The starting design is an 86-residue helical minibinder aimed at a sigma-70 family RNA polymerase sigma factor from Clostridia.

Target sequence: MDKKQLVQYRALLKEQPELEREISRLHRYLECKAAEGKIIGNEDMFIKTESDKPEPATKSGTMVEIKRQIIIKEKRLEKIEKERTRIEQFIADMTDSMVRQIFELCFLAGKTQREVGESVGYSRGRISQIISTYLKDQEESFI

Starting design: DELRKKLEEYKKIIEEAAKEFFDLIPEADEGDASILRKPFRELLAAFYEAMKSNDVSEDALFDVEYAIYRFRRVVRTIKRRARRKQ

Predicted structure:
Amino acid sequence: MDKKQLVQYRALLKEQPELEREISRLHRYLECKAAEGKIIGNEDMFIKTESDKPEPATKSGTMVEIKRQIIIKEKRLEKIEKERTRIEQFIADMTDSMVRQIFELCFLAGKTQREVGESVGYSRGRISQIISTYLKDQEESFI
Amino acid sequence: DELRKKLEEYKKIIEEAAKEFFDLIPEADEGDASILRKPFRELLAAFYEAMKSNDVSEDALFDVEYAIYRFRRVVRTIKRRARRKQ
Repeated sequence: MDKKQLVQYRALLKEQPELEREISRLHRYLECKAAEGKIIGNEDMFIKTESDKPEPATKSGTMVEIKRQIIIKEKRLEKIEKERTRIEQFIADMTDSMVRQIFELCFLAGKTQREVGESVGYSRGRISQIISTYLKDQEESFI
Repeated sequence: DELRKKLEEYKKIIEEAAKEFFDLIPEADEGDASILRKPFRELLAAFYEAMKSNDVSEDALFDVEYAIYRFRRVVRTIKRRARRKQ
């Protein structure tokens, strides 16, 4: 785990609900199009929908693209959830309560190092040093 | 042809999915069993529609592929919940 990965946490946190809304919209659109197909499926196949362009008897082209987008977006959502969890677990596994609190405030809560220093009683420079030292020690402990 | 061969490959995947479905149902609570049955029925329906046509279309094959994806996603969700209870 390095600092670049940690700083991405807030961006992932913001992206996730937007992606969830997009996926929900695509599912609703898919269900709406399926309902339109059922309305005309047992009756005159020439009944025009409210669309400006007449659809052929099948809707497979538009439905396929919606389904492809759902797959792509859901897979991306799973990757976001995994990376968020990985960052959260890395911080939660810290045994030093002060170091853990510093990382939580800086990276999970998105506070500036000055704000974190005011909360825990250290200067901004000391906070920066604690973060850098901890990440170096973690990398060396894997040897 | 190529499309028919791919449909036969999906048949094997669906047979594995059916085994997994019947393995999970007895262990699942009623809520999880309910949410698993719909995607399994839709998978079988998509496969039946694809097999029914004399000419297997790419769209019919994609509908089977999508139904496999939906089923596997629900299975993962149910398995995650089972682990959380442990």

The binder meets the target through its third helix. Binder F62 rests against target V64, K67 and R68, Y66 against K67 and I71, and Y69 against I71 and E74, to which it also hydrogen-bonds. At one end, binder D59 hydrogen-bonds to target S60 and D63 pairs with K67. At the other, binder R70, R73 and R76 form salt bridges with target E74 and E78.

Nothing here is measured: every structure and every effect on binding is a prediction.

## Variant 1: D59P/F62A/Y66K

D59P/F62A/Y66K on the target: probable severe impairment. No reliable binding pose emerges. The binder gives up D59's hydrogen bond to target S60 and the two rings covering V64, K67, R68 and I71. Proline can also disturb a helix, and lysine brings positive charge near target K67. Any of these could contribute.

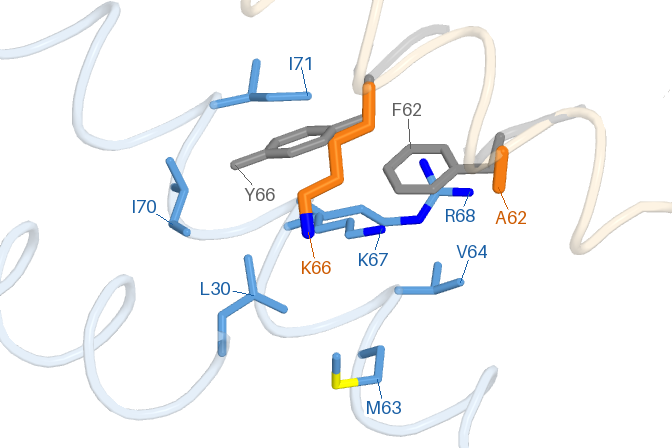
F62A and Y66K overlaid on the earlier pose near target V64, K67, R68 and I71, with old side chains gray, new ones orange and target residues blue. Each close-up shows one of several predicted models, with close polar atoms joined by dashes; the description keeps to bonds found in a majority of the models.

## Variant 2: F62M/R70E/R76T

For F62M/R70E/R76T, predicted binding shows a large loss relative to the starting design. The variant has no dependable pose. Methionine replaces a flat ring with a flexible chain, threonine cannot keep R76's salt bridge to target E78, and R70E turns a partner of target E74 into a like charge. Their separate effects are unknown.

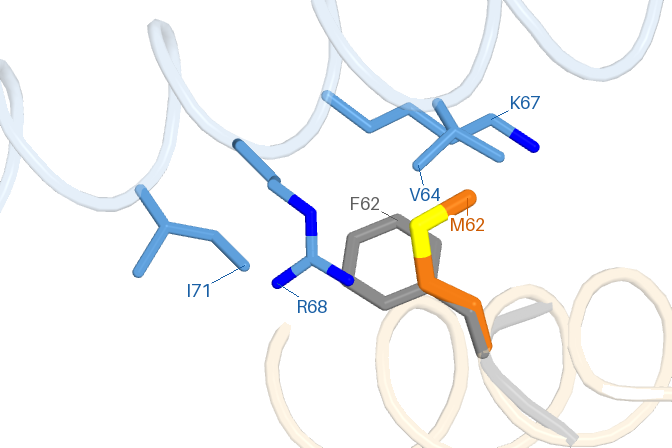
F62M overlaid on the earlier pose, with target V64, K67, R68 and I71.

## Variant 3: Y66V

Should Y66V be made, recognition of the target is expected to deteriorate sharply. This mutation alone leaves the binder without a convincing pose. Valine is short and less suited to helices, and probably cannot cover target K67 and I71 as tyrosine does.

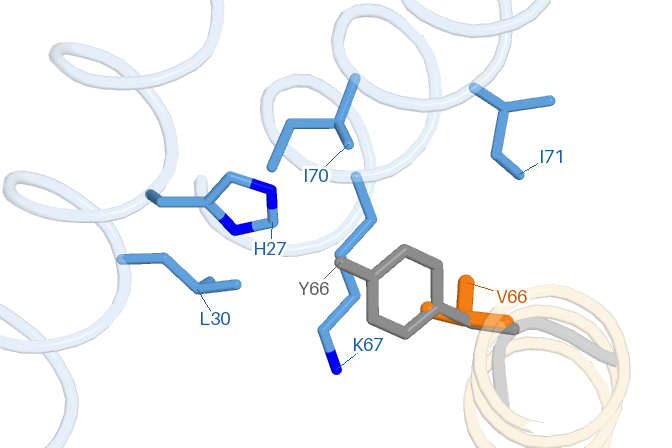
Y66V overlaid on the earlier pose, with target K67, I70 and I71.

## Variant 4: R70K

With R70K in place, the binder is predicted to outperform the starting design. Arginine forms a salt bridge with target E74, whereas lysine has no lasting contact, and binder Y66 gains packing against target H27. Giving up the bridge may let the helix settle differently, though the contacts do not fully explain the gain.

R70K is carried forward. In this new best design, binder R76 pairs with target E74, R72 with E78 and R80 with E20, while R73 lies against S24 and H27.

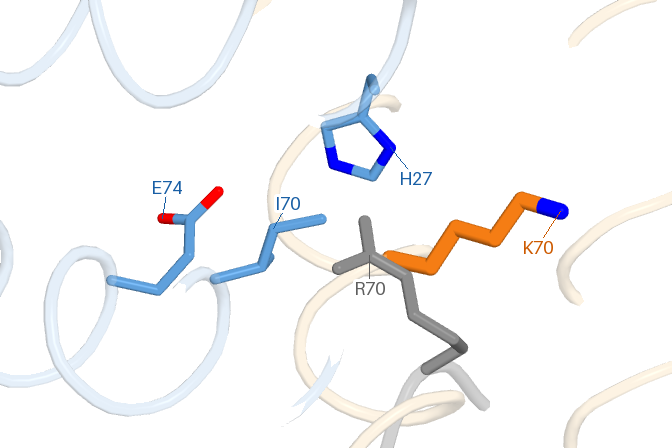
R70K with target H27, I70 and E74.

## Variant 5: R76E

The R76E variant's predicted affinity is far lower than that of the best design so far. Its placement on the target becomes uncertain. Binder R76 supplies the salt bridge to target E74, and a glutamate facing this acidic stretch probably exchanges attraction for repulsion.

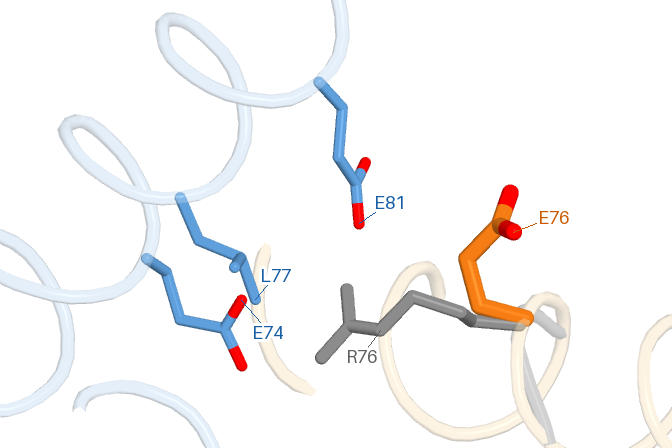
R76E overlaid on the earlier pose, with target E74, L77 and E81.

## Variant 6: R72K

Here is the prediction for R72K: binding is essentially flat. Lysine keeps the salt bridge to target E78, and binder Y69 adds a hydrogen bond to the same glutamate without evident benefit. Either positive side chain seems to serve. The mutation is not carried forward.

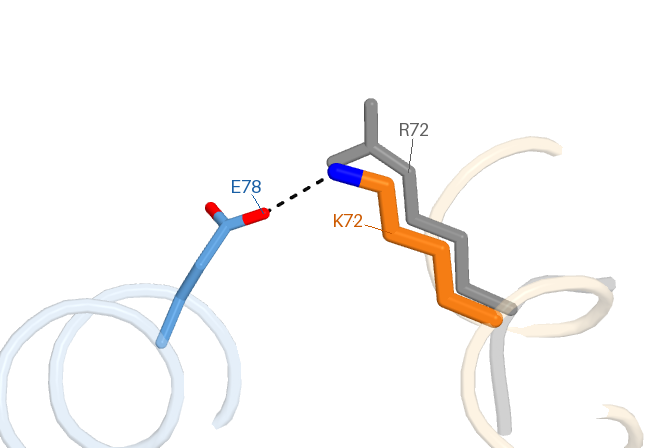
R72K with target E78.

## Variant 7: Y66F/R72N/R73K

Y66F/R72N/R73K on the target: probable heavy impairment. No trustworthy pose remains. Phenylalanine keeps the ring that lies against target H27, K67, I70 and I71 but lacks the hydroxyl. Asparagine removes the charge paired with E78, and lysine replaces the arginine that hydrogen-bonds to S24. The loss cannot be assigned to the hydroxyl alone.

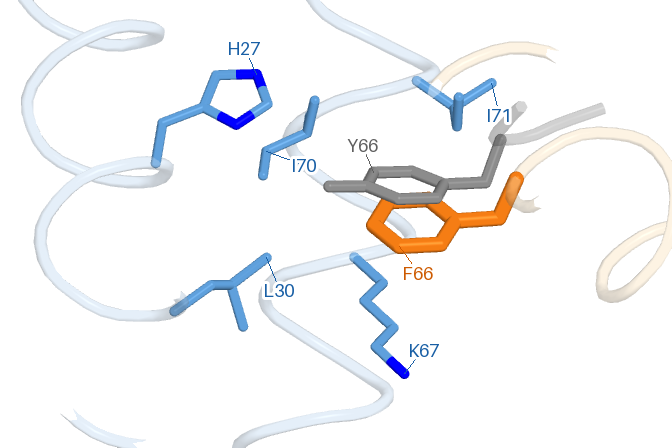
Y66F with target H27, K67, I70 and I71.

## Variant 8: F62Y

Modelled binding for F62Y shows a large loss relative to the best design so far. Phenylalanine touches target V64, K67, R68 and I71, while tyrosine keeps only R68 and hydrogen-bonds to it. New salt bridges form elsewhere, but binder R73 leaves target S24 and H27, and R80 loses E20. The hydroxyl seems to draw the ring out of a largely nonpolar seat.

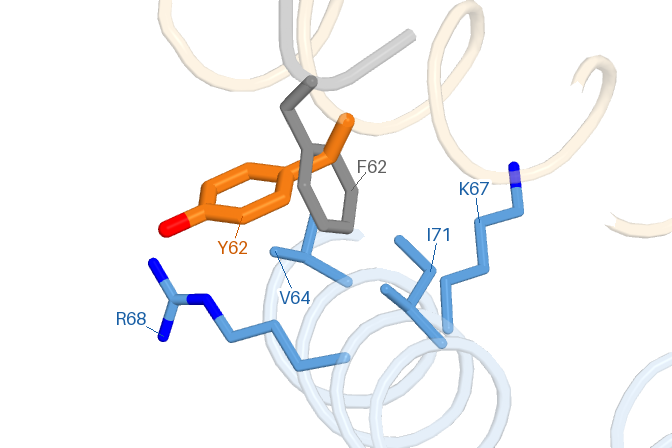
F62Y with target V64, K67, R68 and I71.

## Variant 9: Y66W

If Y66W is made, recognition is expected to deteriorate greatly. Tryptophan keeps target K67, I70 and I71 and trades H27 for L30. Binder Y69 moves to H27 and I70 and away from K75, E65 loses its packing on I71, and R72 loses E78. The bigger ring apparently fits only by displacing its neighbors.

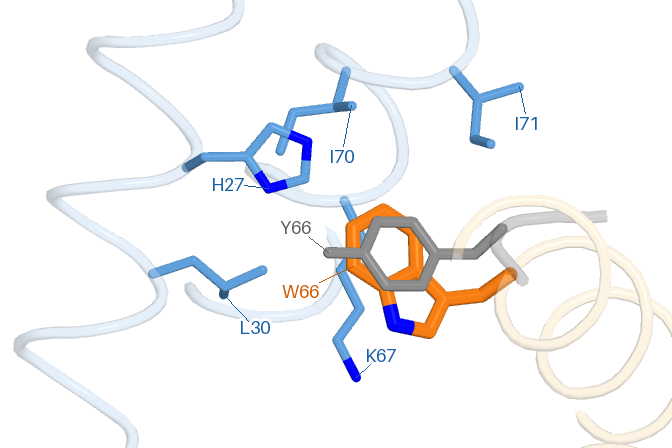
Y66W with target H27, L30, K67, I70 and I71.

## Variant 10: E65Y

With E65Y in place, the binder is predicted to underperform the best design so far. Tyrosine still touches target I71 but cannot keep glutamate's salt bridge to K75. The pose shifts: some polar contacts from the starting design return, while binder F62 loses I71, Y66 loses H27 and R72 loses E78. The acid may help hold the helix in register.

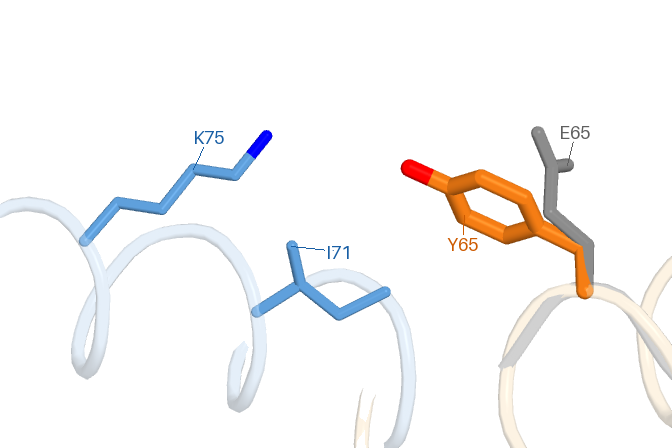
E65Y with target I71 and K75, the old binder overlaid on the new pose.

## Variant 11: Y69L/K70G/R80K

The computed affinity of Y69L/K70G/R80K is lower than that of the best design so far. Leucine keeps target I71 and E74 but lacks tyrosine's reach to K75 and E78. K80 only grazes E20, where arginine makes a salt bridge, and binder Y66 loses H27. Glycine removes no stable contact but may loosen the helix. All three could share the cost.

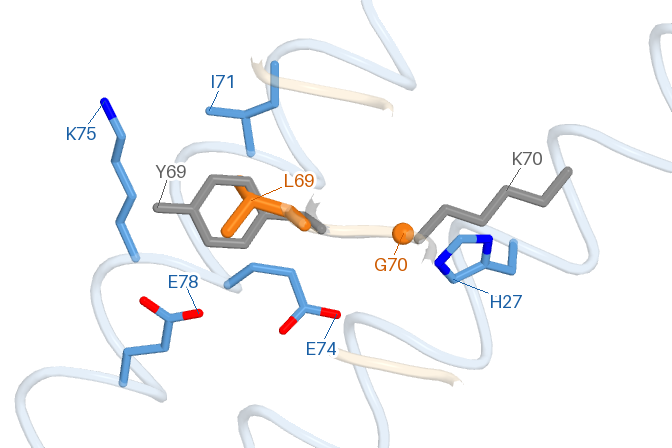
Y69L and K70G with target H27, I71, E74, K75 and E78.

## Variant 12: Y69K

The forecast for Y69K: binding is far down. The variant finds no clear pose. Although lysine could in principle pair with target E74 or E78, it gives up a ring that spans both, along with I71 and K75. Broad packing appears more valuable here than added charge.

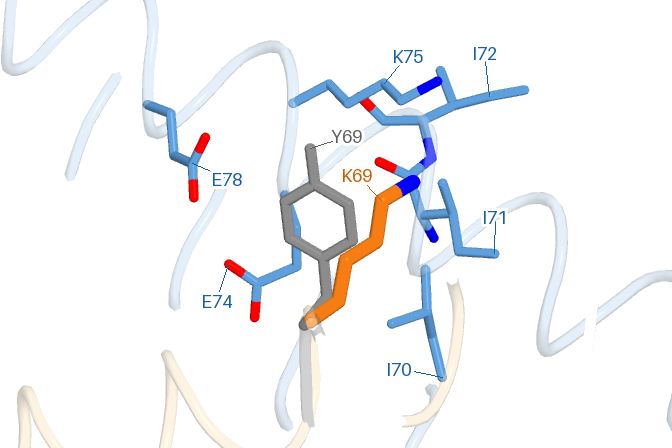
Y69K overlaid on the earlier pose, with target I71, E74, K75 and E78.

## Variant 13: Y66L/R72F/R76S

Y66L/R72F/R76S on the target: probable major impairment. The complex cannot be placed reliably. Leucine offers less surface than tyrosine to target H27, K67, I70 and I71, and the other mutations remove the charges paired with E78 and E74. Lost packing and lost charge pairing are both plausible causes.

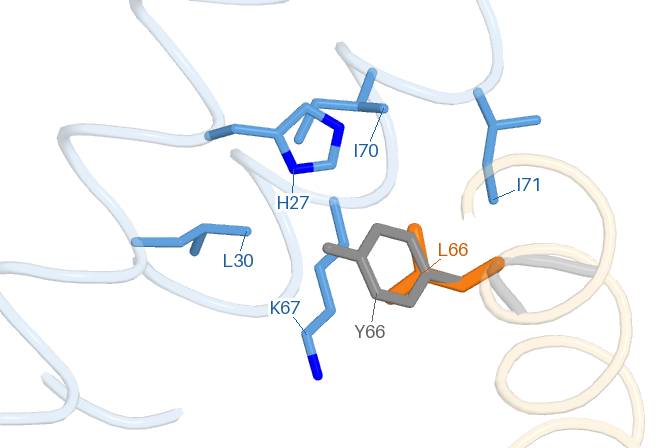
Y66L overlaid on the earlier pose, with target H27, K67, I70 and I71.

## Variant 14: E65M/Y66D/R76M

For E65M/Y66D/R76M, the predicted result is a steep loss relative to the best design so far. No credible pose is found. The methionines cannot form the salt bridges to target K75 and E74, and aspartate puts a short, charged group beside I70 and I71. That would be a poor chemical match, though it is not tested alone.

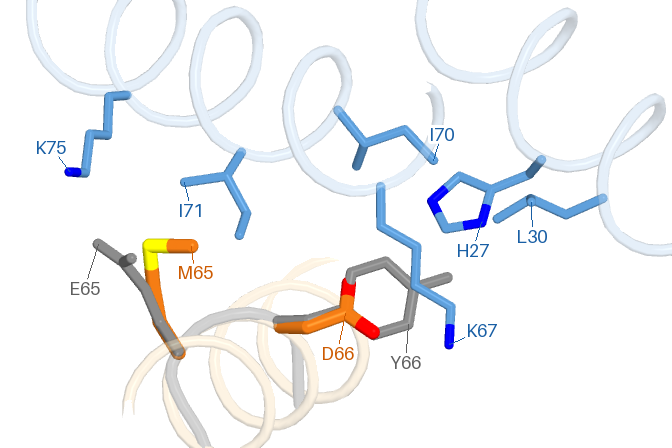
Y66D and E65M overlaid on the earlier pose, with target K67, I70, I71 and K75.

## Variant 15: D23R/R72K/R73Y

Should D23R/R72K/R73Y be made, recognition is expected to improve. Y73 keeps arginine's hydrogen bond to target S24 and its contact with H27, and adds packing against I23 and S24. K72 retains E78, while binder position 23, in the first helix, makes no lasting contact before or after. Binder Y66 also gains L30, and Y69 hydrogen-bonds to E78.

Since R72K alone makes little predicted difference, the new ring is a plausible source of the gain, but it is not separated from D23R. All three mutations are carried forward.

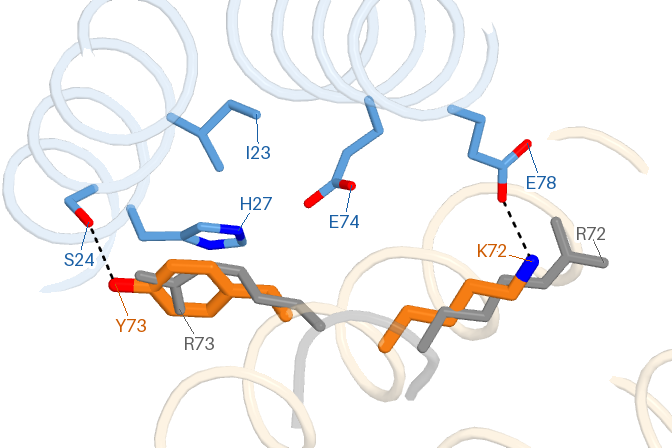
R73Y and R72K with target I23, S24, H27 and E78.

## Variant 16: Y69D/Y73N/R76Y

With Y69D/Y73N/R76Y in place, the binder is predicted to fall far short of the best design so far. It has no well-defined pose. Aspartate replaces a ring with negative charge near target E74 and E78, asparagine offers less surface to I23 and H27, and tyrosine cannot make R76's salt bridge to E74. No single mutation can be blamed.

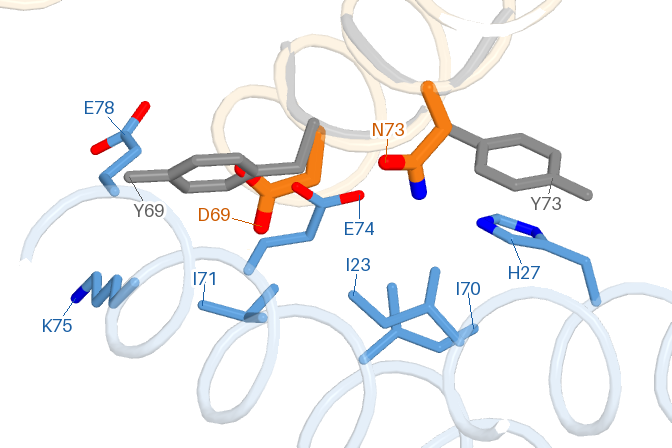
Y69D and Y73N overlaid on the earlier pose, with target I23, H27, I71, E74 and E78.

## What the target wants

The best design overall is variant 15, which differs from the start by D23R/R70K/R72K/R73Y. Its predicted binding is far better than the starting design's, and its interface is modelled with confidence.

Final design: DELRKKLEEYKKIIEEAAKEFFRLIPEADEGDASILRKPFRELLAAFYEAMKSNDVSEDALFDVEYAIYKFKYVVRTIKRRARRKQ

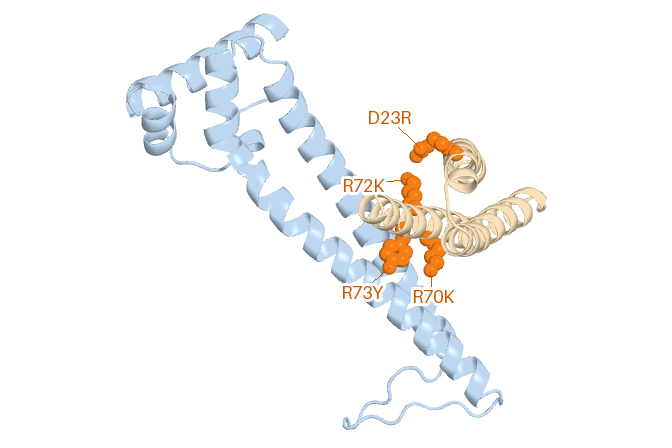
The final complex, with the target pale blue, the binder pale orange and the side chains that differ from the start as orange spheres.

The predictions favor a row of aromatic side chains on the binder's third helix, set against two helical stretches of the target. Position 62 prefers phenylalanine over V64, K67, R68 and I71. Position 66 prefers tyrosine among H27, L30, K67, I70 and I71, with both valine and tryptophan faring much worse. Tyrosine at 69 spans I71, E74, K75 and E78, and tyrosine at 73 appears to suit I23, S24 and H27.

Around these rings, the predictions favor complementary charges: glutamate at binder 65 for target K75, lysine or arginine at 72 for E78, and arginines at 76 for E74 and, less certainly, at 80 for E20. At 70, lysine is preferred even though it makes no lasting contact. They argue against resizing the ring at 66, adding a hydroxyl at 62, trading the ring at 69 for a charge, or placing an acid at 76.